Interviewer: The starting design is an antibody Fv against a PCRF domain-containing protein from Chloroflexota.

Target: MDALKQEVRQAWEERVIEAQTKIWETIEPELARWQYEQMNAQRLLSKAQDQAGRETWQTQVDVYQMLVIEAENDLEKEQEELALCEAMIAEIDADLAASD

Starting design: VH: EVQLEESGPELVKPGASVKISCKASGYSIRTYYMNWLRQKPGQGLEWIGWVIRRFTYYNEKFKDKATLTADTSSSIVYMHLSSLTSDDNAVYFCTRQDSREPFDYWGEGTLLTVSS VL: DILMTQTPLSLPVSLGDQASISCRSSQSLLLLEDIIALEWYLQKPGQSPTLLIYKASERASGVPDRFSGSGSGTDFTLKISRVEAEDLGVYYCFQDLADPKTFGAGTKLEVK

Folding the sequences together gives this model.
């Protein structure tokens, strides 16, 4: 019984690691990158010399704004996954302590 | 290692459409632009447009000719060319770009021949 | 559209000679903080283009120091101090300041 609970606990721990890895190695770096690129595109838009330059940099501002929003949504989704995984581990740990 | 593998040569009839693919490996296409270029026989390079995720931008010259799409799950970028004529005879390249950095990796090119 | 004018269109040389290729843009290619949106690509026969120079003067990784880029504003030059057989092909200047992205017509470097 406790061996089975430990096996289930391990599965939840692996999901915590997976979510943390996505956040730290992918989502947060992408968010920071898109925010930087959006700011840079906004500066270049303000310096555009003709209509072609204005269209170029306005398009880039819009694209990076949407990429920021998508990265923010991905972050929220993984933070919710972490909260779920941590709650389930805590429940298993409480059950294991009660058995002893 | 990053690689871009284009689909093979295409021989098509006038008025047809074609879909050229660029399969990317060694990186995620979610975070890089994919650009497409055209080179007619014995001529220079022309920029067609770029795609990243669902976002695209086209050279006005090609906006009624080319449609770019990206399938991030399969890591393949597609270029659909419509209403083909002999004026579309060319080699078509896909090339990767990180934001405003140079084109760092290139496909080998796809030869398109439109014959009567 | 930003027009990129290359001269010459054909450049015959003897191996070991210095070569110089000019590129002029119809408007300044200056980006933020003195970054220049000008690049040079080499396309060898039957191959895809490869990057030689970016930011007008920065050599790409693996490019020999016999290649040098210079210029600012609208006037740019690519120099090859001692042409080798592996340098033969078509050289393109390229701007990425504005869309559409545009290339020069190319300069074919060939043996006399």
């Amino acid at each position: 019984m406790d061996a089975l609970k430990q096996e289930v606990r391990q599965a939840w721990e692996e999901r915590v690691i997976e979510a943390q890895t996505k956040i730290w190695e992918t989502i947060e770096p992408e968010l920071a990158r898109w925010q930087y690129e959006q700011m840079n595109a906004q500066r270049l838009l303000s310096k555009a010399q003709d209509q072609a330059g204005r269209e170029t940099w306005q398009t880039q501002v819009d694209v990076y704004q949407m990429l920021v929003i998508e990265a923010e949504n991905d972050l929220e989704k993984e933070q919710e996954e972490l909260a779920l995984c941590e709650a389930m581990i805590a429940e298993i740990d409480a059950d294991l302590a009660a058995s002893d | 290692e990053v690689q871009l593998e284009e689909s093979g040569p295409e021989l098509v009839k006038p008025g047809a459409s074609v879909k050229i693919s660029c399969k990317a490996s060694g990186y995620s296409i979610r975070t890089y632009y994919m650009n497409w270029l055209r080179q007619k026989p014995g001529q220079g390079l022309e920029w067609i447009g770029w795609v990243i995720r669902r976002f695209t931008y086209y050279n006005e010259k090609f906006k009624d000719k080319a449609t770019l799409t990206a399938d991030t799950s399969s890591s393949i970028v597609y270029m659909h060319l419509s209403s083909l004529t002999s004026d579309d005879n060319a080699v078509y390249f896909c090339t990767r770009q990180d934001s405003r950095e140079p084109f760092d990796y290139w496909g080998e090119g796809t030869l398109l021949t439109v014959s009567s | 559209d930003i027009l990129m004018t290359q001269t010459p269109l054909s450049l015959p040389v003897s191996l070991g000679d210095q070569a110089s290729i000019s590129c002029r843009s119809s408007q300044s290619l200056l980006l933020l903080e003195d970054i220049i949106a000008l690049e040079w690509y080499l396309q060898k026969p039957g191959q895809s283009p490869t990057l030689l120079i970016y930011k007008a003067s920065e050599r790409a990784s693996g490019v020999p120091d016999r290649f040098s880029g210079s210029g600012s504003g609208t006037d740019f030059t690519l120099k090859i101090s001692r042409v080798e057989a592996e340098d033969l092909g078509v050289y393109y200047c390229f701007q990425d300041l504005a869309d559409p992205k545009t290339f020069g017509a190319g300069t074919k470097l060939e043996v006399k």

How does it sit?

Designer: It lies across a largely helical surface. Heavy-chain arginines pair with target Glu30 and Glu70, heavy-chain aromatics cover the stretch from target Thr59 to Leu67, and the light chain reaches target Arg43, Leu44 and Thr56. Numbering is sequential along each chain. All structures and binding outcomes here are computed, not measured.

Interviewer: The first candidate has heavy-chain Tyr33 to Gln and Ile52 to Val. The tyrosine hydrogen-bonds to target Gln60 and Tyr64, resting against the latter; the isoleucine grazes target Trp34 and Val63. How does affinity respond?

Designer: Predicted affinity falls sharply, and no reliable pose emerges. Losing the ring against Tyr64 may be responsible, though the mutations can't be separated.

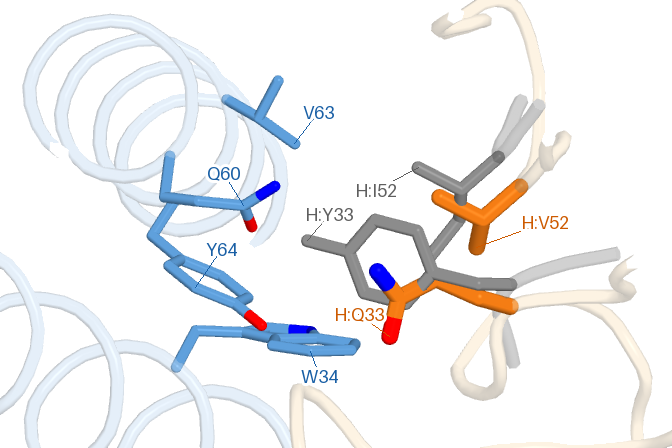
Heavy-chain Tyr33 to Gln and Ile52 to Val near target Trp34, Gln60, Val63 and Tyr64, with old side chains gray, new ones orange and target residues blue. Each close-up shows one of several predicted models, with close polar atoms joined by dashes; the description keeps to bonds found in a majority of the models.

Interviewer: Does heavy-chain Tyr33 to Arg, with Arg54 to Lys, make it stickier? Arg54 forms a salt bridge with target Glu70.

Designer: No, it is predicted to be far less sticky, with no dependable pose. Lysine keeps the charge, so I suspect position 33 more.

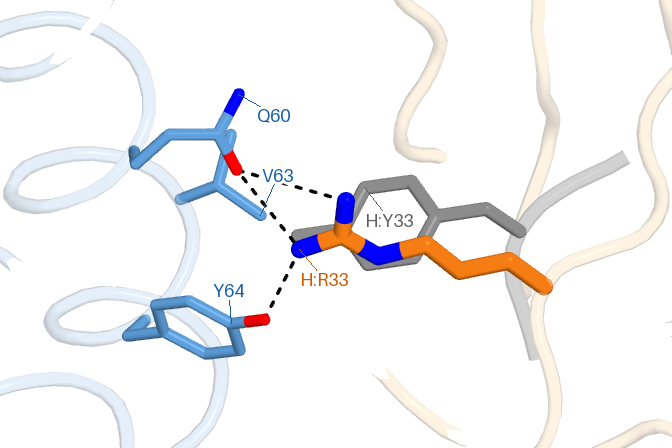
Heavy-chain Tyr33 to Arg beside target Gln60, Val63 and Tyr64.

Interviewer: Do heavy-chain Arg30 to Tyr and Tyr33 to Val, plus light-chain Gln27 to Leu, improve or worsen binding? Arg30 pairs with target Glu30, and Gln27 hydrogen-bonds to target Asp50.

Designer: They greatly worsen predicted binding, leaving the placement uncertain. Removing both a charge pair and the ring could explain it.

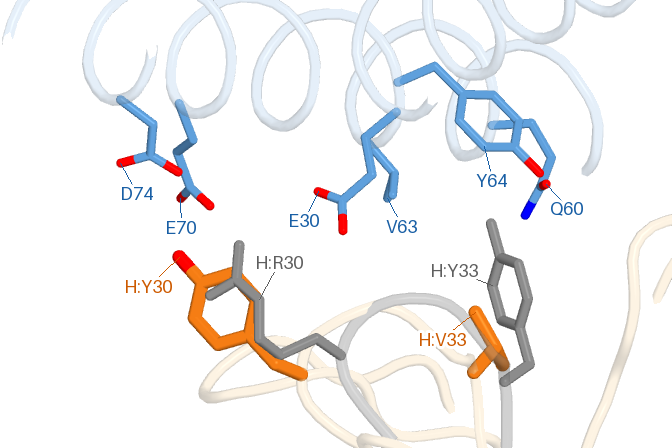
Heavy-chain Tyr33 to Val and Arg30 to Tyr, overlaid on the incumbent's pose, with target Glu30, Gln60, Tyr64 and Glu70.

Interviewer: Evaluate heavy-chain Phe55 to Leu with light-chain Leu31 to Phe. Phe55 lies against target Val63, Met66 and Leu67, and Leu31 against target Leu44.

Designer: Computed affinity drops steeply, without a trustworthy pose. Leucine may cover that hydrophobic patch poorly, or phenylalanine may crowd Leu44. The starting design remains the incumbent.

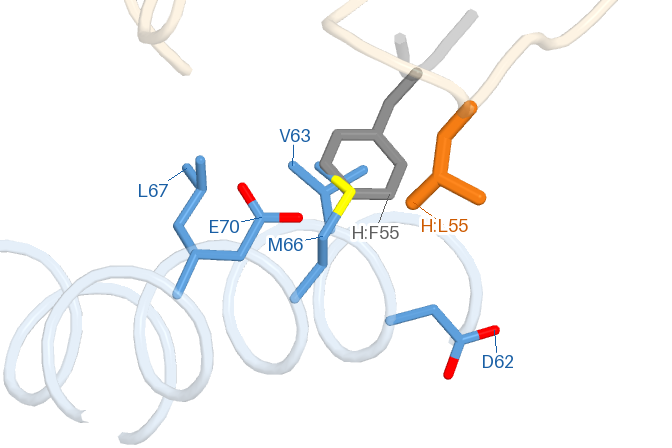
Heavy-chain Phe55 to Leu among target Val63, Met66, Leu67 and Glu70.

Interviewer: Is it stickier with heavy-chain Phe55 to Tyr and light-chain Asp99 to Phe? Asp99 hydrogen-bonds through its backbone to target Thr56.

Designer: Yes, it is predicted to be stickier, and becomes the incumbent. Tyr55 contacts target Met66 and Leu67 and hydrogen-bonds to Glu70. Phe99 keeps the backbone bond while settling against target Thr56 and Gln60. Either the added bond or the extra buried surface could help.

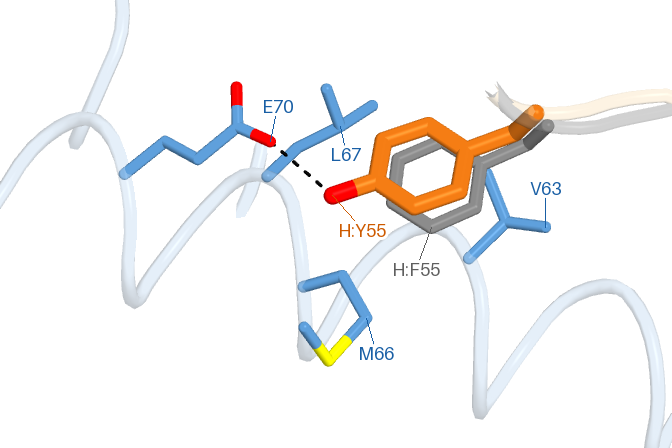
Heavy-chain Phe55 to Tyr among target Val63, Met66, Leu67 and Glu70.

Interviewer: What about heavy-chain Ser99 to Asp, with light-chain Leu32 to Phe and Phe99 to Asp? The serine hydrogen-bonds to target Glu37 and Tyr64, and the leucine touches target Arg43, Leu44 and Lys47.

Designer: Modelled binding worsens. Heavy-chain Asp99 puts negative charge beside target Glu37, light-chain Asp99 gives up target Gln60, and Phe32 trades target Lys47 for Asn40. Repulsion and lost packing probably contribute.

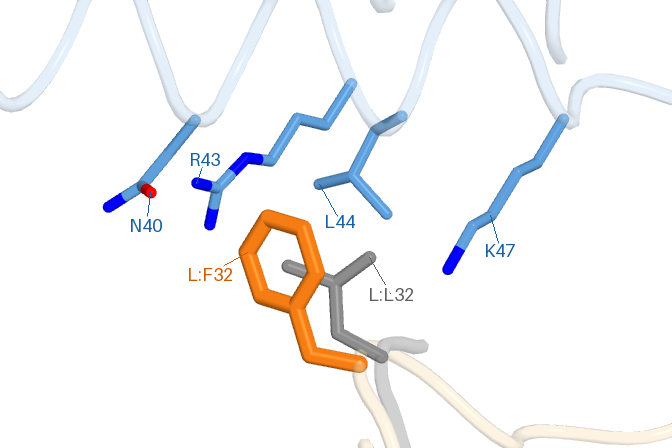
Light-chain Leu32 to Phe near target Asn40, Arg43, Leu44 and Lys47.

Interviewer: Assess heavy-chain Arg53 to Glu and Asp98 to Gly. Arg53 bridges target Glu30 and Glu70 and touches Leu67; Asp98 pairs with target Arg33.

Designer: Predicted affinity decreases greatly, and the pose is unresolved. A glutamate between two target glutamates would likely be repelled, and glycine forfeits the Arg33 pairing too.

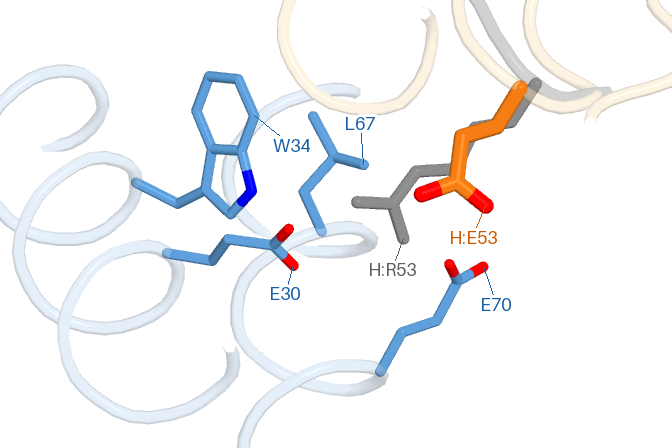
Heavy-chain Arg53 to Glu among target Glu30, Trp34, Leu67 and Glu70.

Interviewer: Does heavy-chain Tyr33 to Phe, with light-chain Leu32 to Asp, make it stickier? Tyr33 still bonds to target Gln60 and Tyr64, and Leu32 lies by target Arg43, Leu44 and Lys47.

Designer: Yes, the prediction is stickier, and both carry forward. Phe33 nestles against target Val63 and Tyr64, while Asp32 forms salt bridges with Arg43 and Lys47, suiting that basic patch. Given the glutamine, arginine and valine candidates, position 33 seems to need its ring more than its hydroxyl.

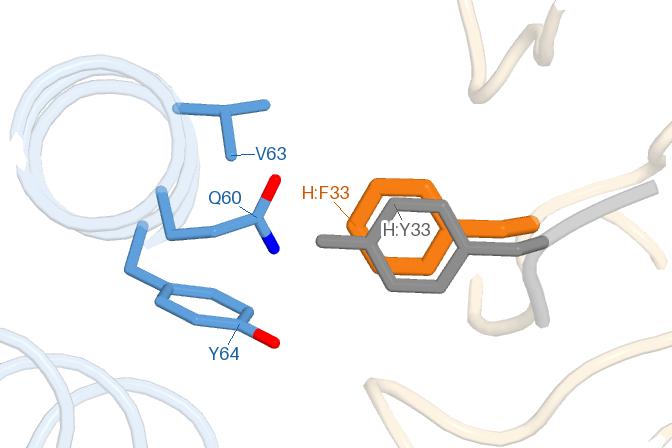
Heavy-chain Tyr33 to Phe beside target Gln60, Val63 and Tyr64.

Interviewer: Do heavy-chain Thr31 to Ile and Arg100 to Gln, with light-chain Ala98 to Val, help or hurt? Thr31 touches target Glu30 and Trp34, with a backbone bond to Arg33. Arg100 rests on target Trp57, and Ala98 skims target Ala52 and Thr56.

Designer: They improve predicted binding, giving a new incumbent. Ile31 keeps the same contacts, Gln100 adds hydrogen bonds to target Gln60 and Tyr64, and Val98 fits against target Ala52 and Gly53. Heavy-chain Ser99 loses its hydrogen bonds, but Gln100 may supply what the Tyr33 hydroxyl once did. The credit can't be divided.

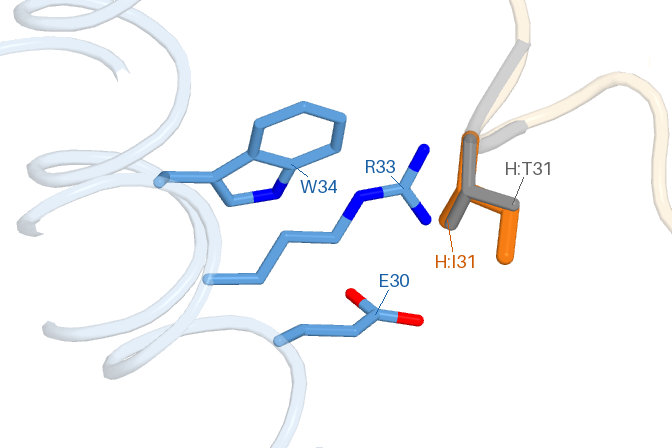
Heavy-chain Thr31 to Ile near target Glu30, Arg33 and Trp34.

Interviewer: Evaluate heavy-chain Arg54 to Pro and light-chain Leu97 to Lys. Arg54 pairs with target Glu70, and Leu97's backbone bonds to target Trp57.

Designer: Computed affinity decreases. Lys97 keeps the backbone bond, but Pro54 makes no lasting contact, and neighboring Arg53 lets go of target Glu70 and Leu67. Proline may distort the loop as well as removing a charge.

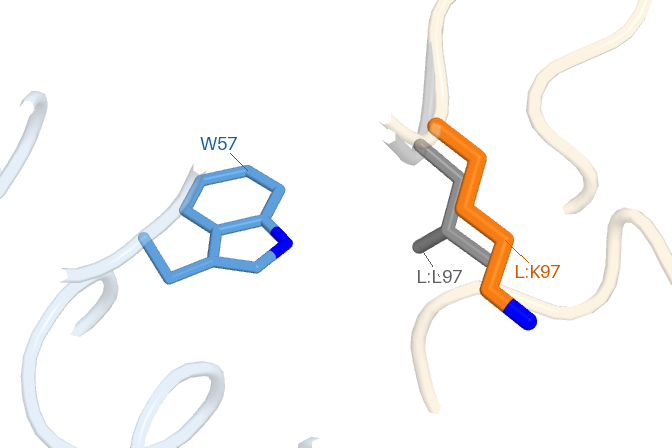
Light-chain Leu97 to Lys beside target Trp57.

Interviewer: Is it stickier with heavy-chain Ile31 to Glu, Asp98 to Trp and Gln100 to Trp? Those residues currently meet target Glu30 and Trp34, Arg33, and Trp57, Gln60 and Tyr64, respectively.

Designer: No, about equally sticky in the prediction, so the incumbent stays. Trp98 leans on target Arg33, and Trp100 covers target Thr56, Trp57 and Gln60. Their broad surfaces may offset the lost polar bonds and Glu31's closeness to target Glu30.

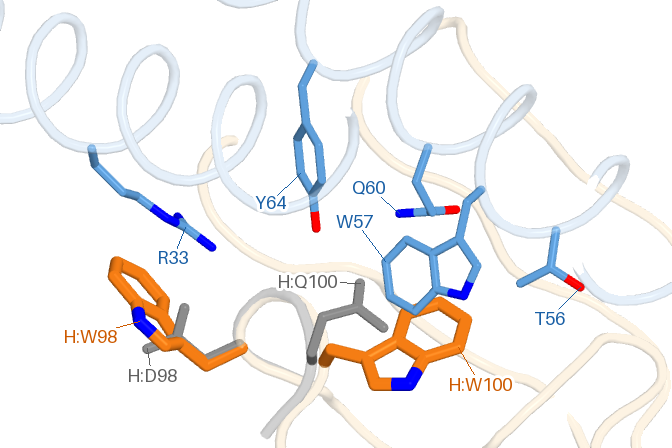
Heavy-chain Gln100 to Trp and Asp98 to Trp with target Arg33, Thr56, Trp57, Gln60 and Tyr64.

Interviewer: Would heavy-chain Asp98 to Glu and light-chain Leu31 to Ala improve or worsen binding? Their partners are target Arg33 and Leu44, respectively.

Designer: Neither; the prediction looks neutral, and they aren't kept. Glu98 preserves the salt bridge, while Ala31 only brushes target Leu44 and Lys47. The leucine's contact may matter little.

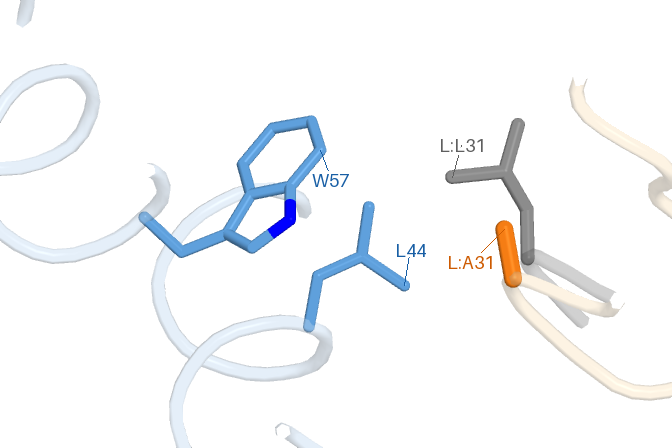
Light-chain Leu31 to Ala with target Leu44 and Trp57.

Interviewer: Assess heavy-chain Arg30 to Thr and Ser99 to Tyr, with light-chain Phe99 to Asp. Arg30 pairs with target Glu30, Ser99 touches target Glu37, and Phe99 covers target Thr56, Thr59 and Gln60.

Designer: Predicted affinity falls sharply. Thr30 loses the salt bridge, and light-chain Asp99 retains only Thr56. Tyr99 reaches target Trp57, Gln60 and Tyr64, possibly crowding heavy-chain Gln100, whose bond to Tyr64 disappears. Any of these could contribute.

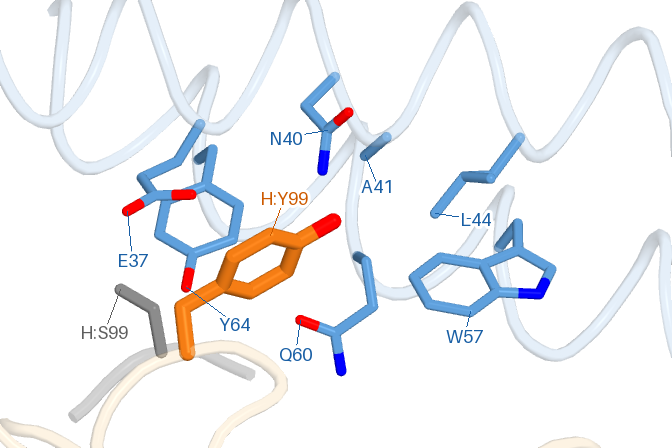
Heavy-chain Ser99 to Tyr near target Glu37, Trp57, Gln60 and Tyr64.

Interviewer: Does heavy-chain Tyr55 to Phe, with light-chain Leu31 to Asp, make it stickier? Tyr55 now touches target Val63 and Met66 and hydrogen-bonds to Glu70; Leu31 touches target Leu44.

Designer: No, modelled stickiness is about equal, and the incumbent stands. Phe55 covers the same residues without the hydrogen bond, and Asp31 has no stable partner. The hydroxyl looks dispensable, hinting that light-chain Phe99 drove the earlier gain.

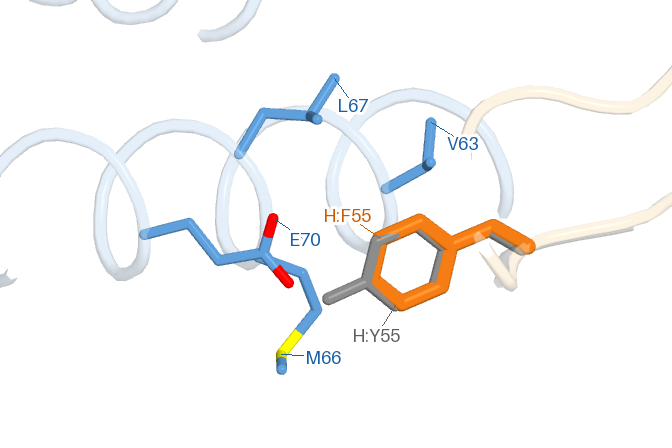
Heavy-chain Tyr55 to Phe among target Val63, Met66, Leu67 and Glu70.

Interviewer: Do heavy-chain Arg30 to Asn and Tyr55 to Arg help or hurt? Both old residues engage target glutamates, Glu30 and Glu70 respectively.

Designer: They worsen predicted binding. Asn30 merely grazes target Leu67, and neighboring Ile31 loses target Glu30 and Arg33. Arg55 lies along target Asp62, Val63 and Met66 without forming a salt bridge. The missing charge pair and ring are both plausible causes.

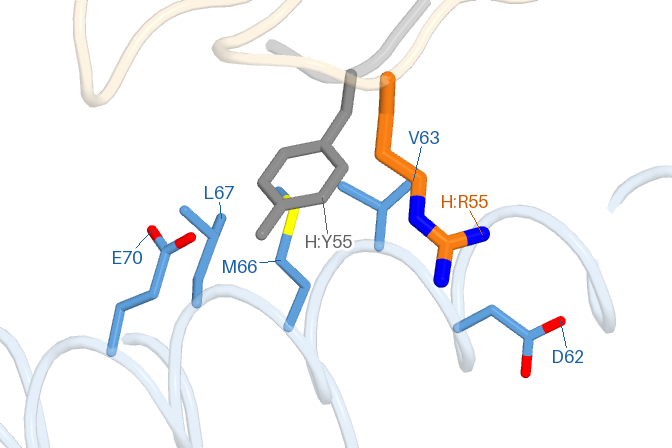
Heavy-chain Tyr55 to Arg near target Asp62, Val63, Met66, Leu67 and Glu70.

Interviewer: Evaluate heavy-chain Tyr57 to Gln and light-chain Gln27 to Leu. Tyr57 hydrogen-bonds to target Glu55 and touches Thr59; Gln27 now hardly reaches target Asp50.

Designer: There is no discernible effect on predicted affinity, so neither is kept. Gln57 hydrogen-bonds to Thr59 instead, and Leu27 rests against target Gln49. These peripheral contacts seem interchangeable.

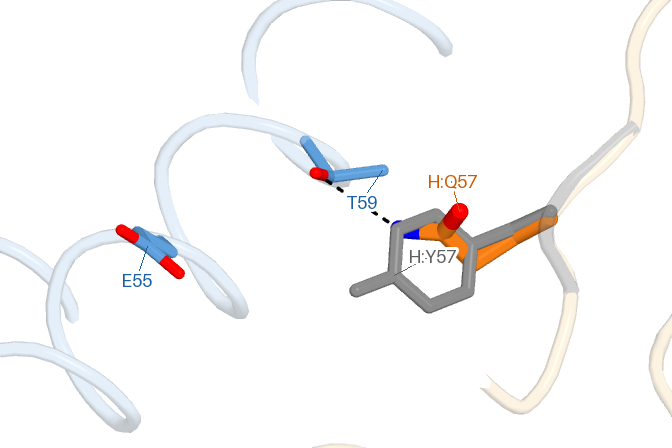
Heavy-chain Tyr57 to Gln beside target Glu55 and Thr59.

Interviewer: Which design comes out best overall?

Designer: The ninth candidate, predicted to bind far better than the start, with a confidently modelled interface. It carries heavy-chain Thr31 to Ile, Tyr33 to Phe, Phe55 to Tyr and Arg100 to Gln, plus light-chain Leu32 to Asp, Ala98 to Val and Asp99 to Phe.

Final design: VH: EVQLEESGPELVKPGASVKISCKASGYSIRIYFMNWLRQKPGQGLEWIGWVIRRYTYYNEKFKDKATLTADTSSSIVYMHLSSLTSDDNAVYFCTRQDSQEPFDYWGEGTLLTVSS VL: DILMTQTPLSLPVSLGDQASISCRSSQSLLLDEDIIALEWYLQKPGQSPTLLIYKASERASGVPDRFSGSGSGTDFTLKISRVEAEDLGVYYCFQDLVFPKTFGAGTKLEVK

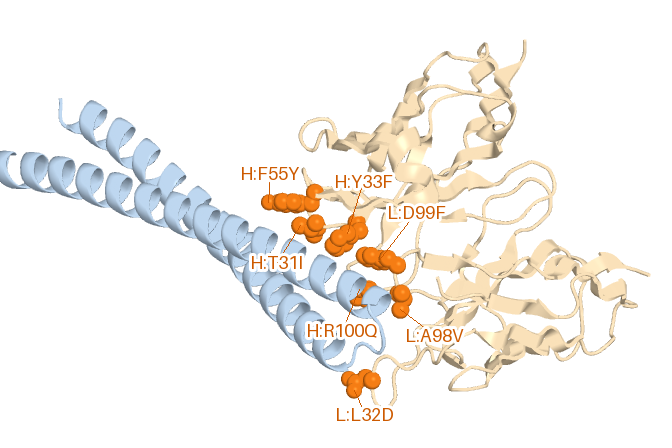
The whole final complex, with the target pale blue, the binder pale orange and side chains that differ from the start as orange spheres.

Interviewer: What does this target want from a binder?

Designer: Every candidate combines mutations, so single positions are inferences. The predictions favor matched charges: heavy-chain arginines at 30, 53 and 54 facing target Glu30 and Glu70, and light-chain Asp32 facing target Arg43 and Lys47. They favor aromatic rings at heavy-chain 33 and 55, over target Val63, Tyr64 and Met66, and at light-chain 99, over target Thr56 and Gln60. Heavy-chain Ile31 and Gln100 and light-chain Val98 fit well, while heavy-chain 57 and 98 and light-chain 27 and 31 tolerate some substitutions. The predictions argue against removing those rings or arginines, placing acids at heavy-chain 53 or 99, or putting a bulky ring at heavy-chain 99.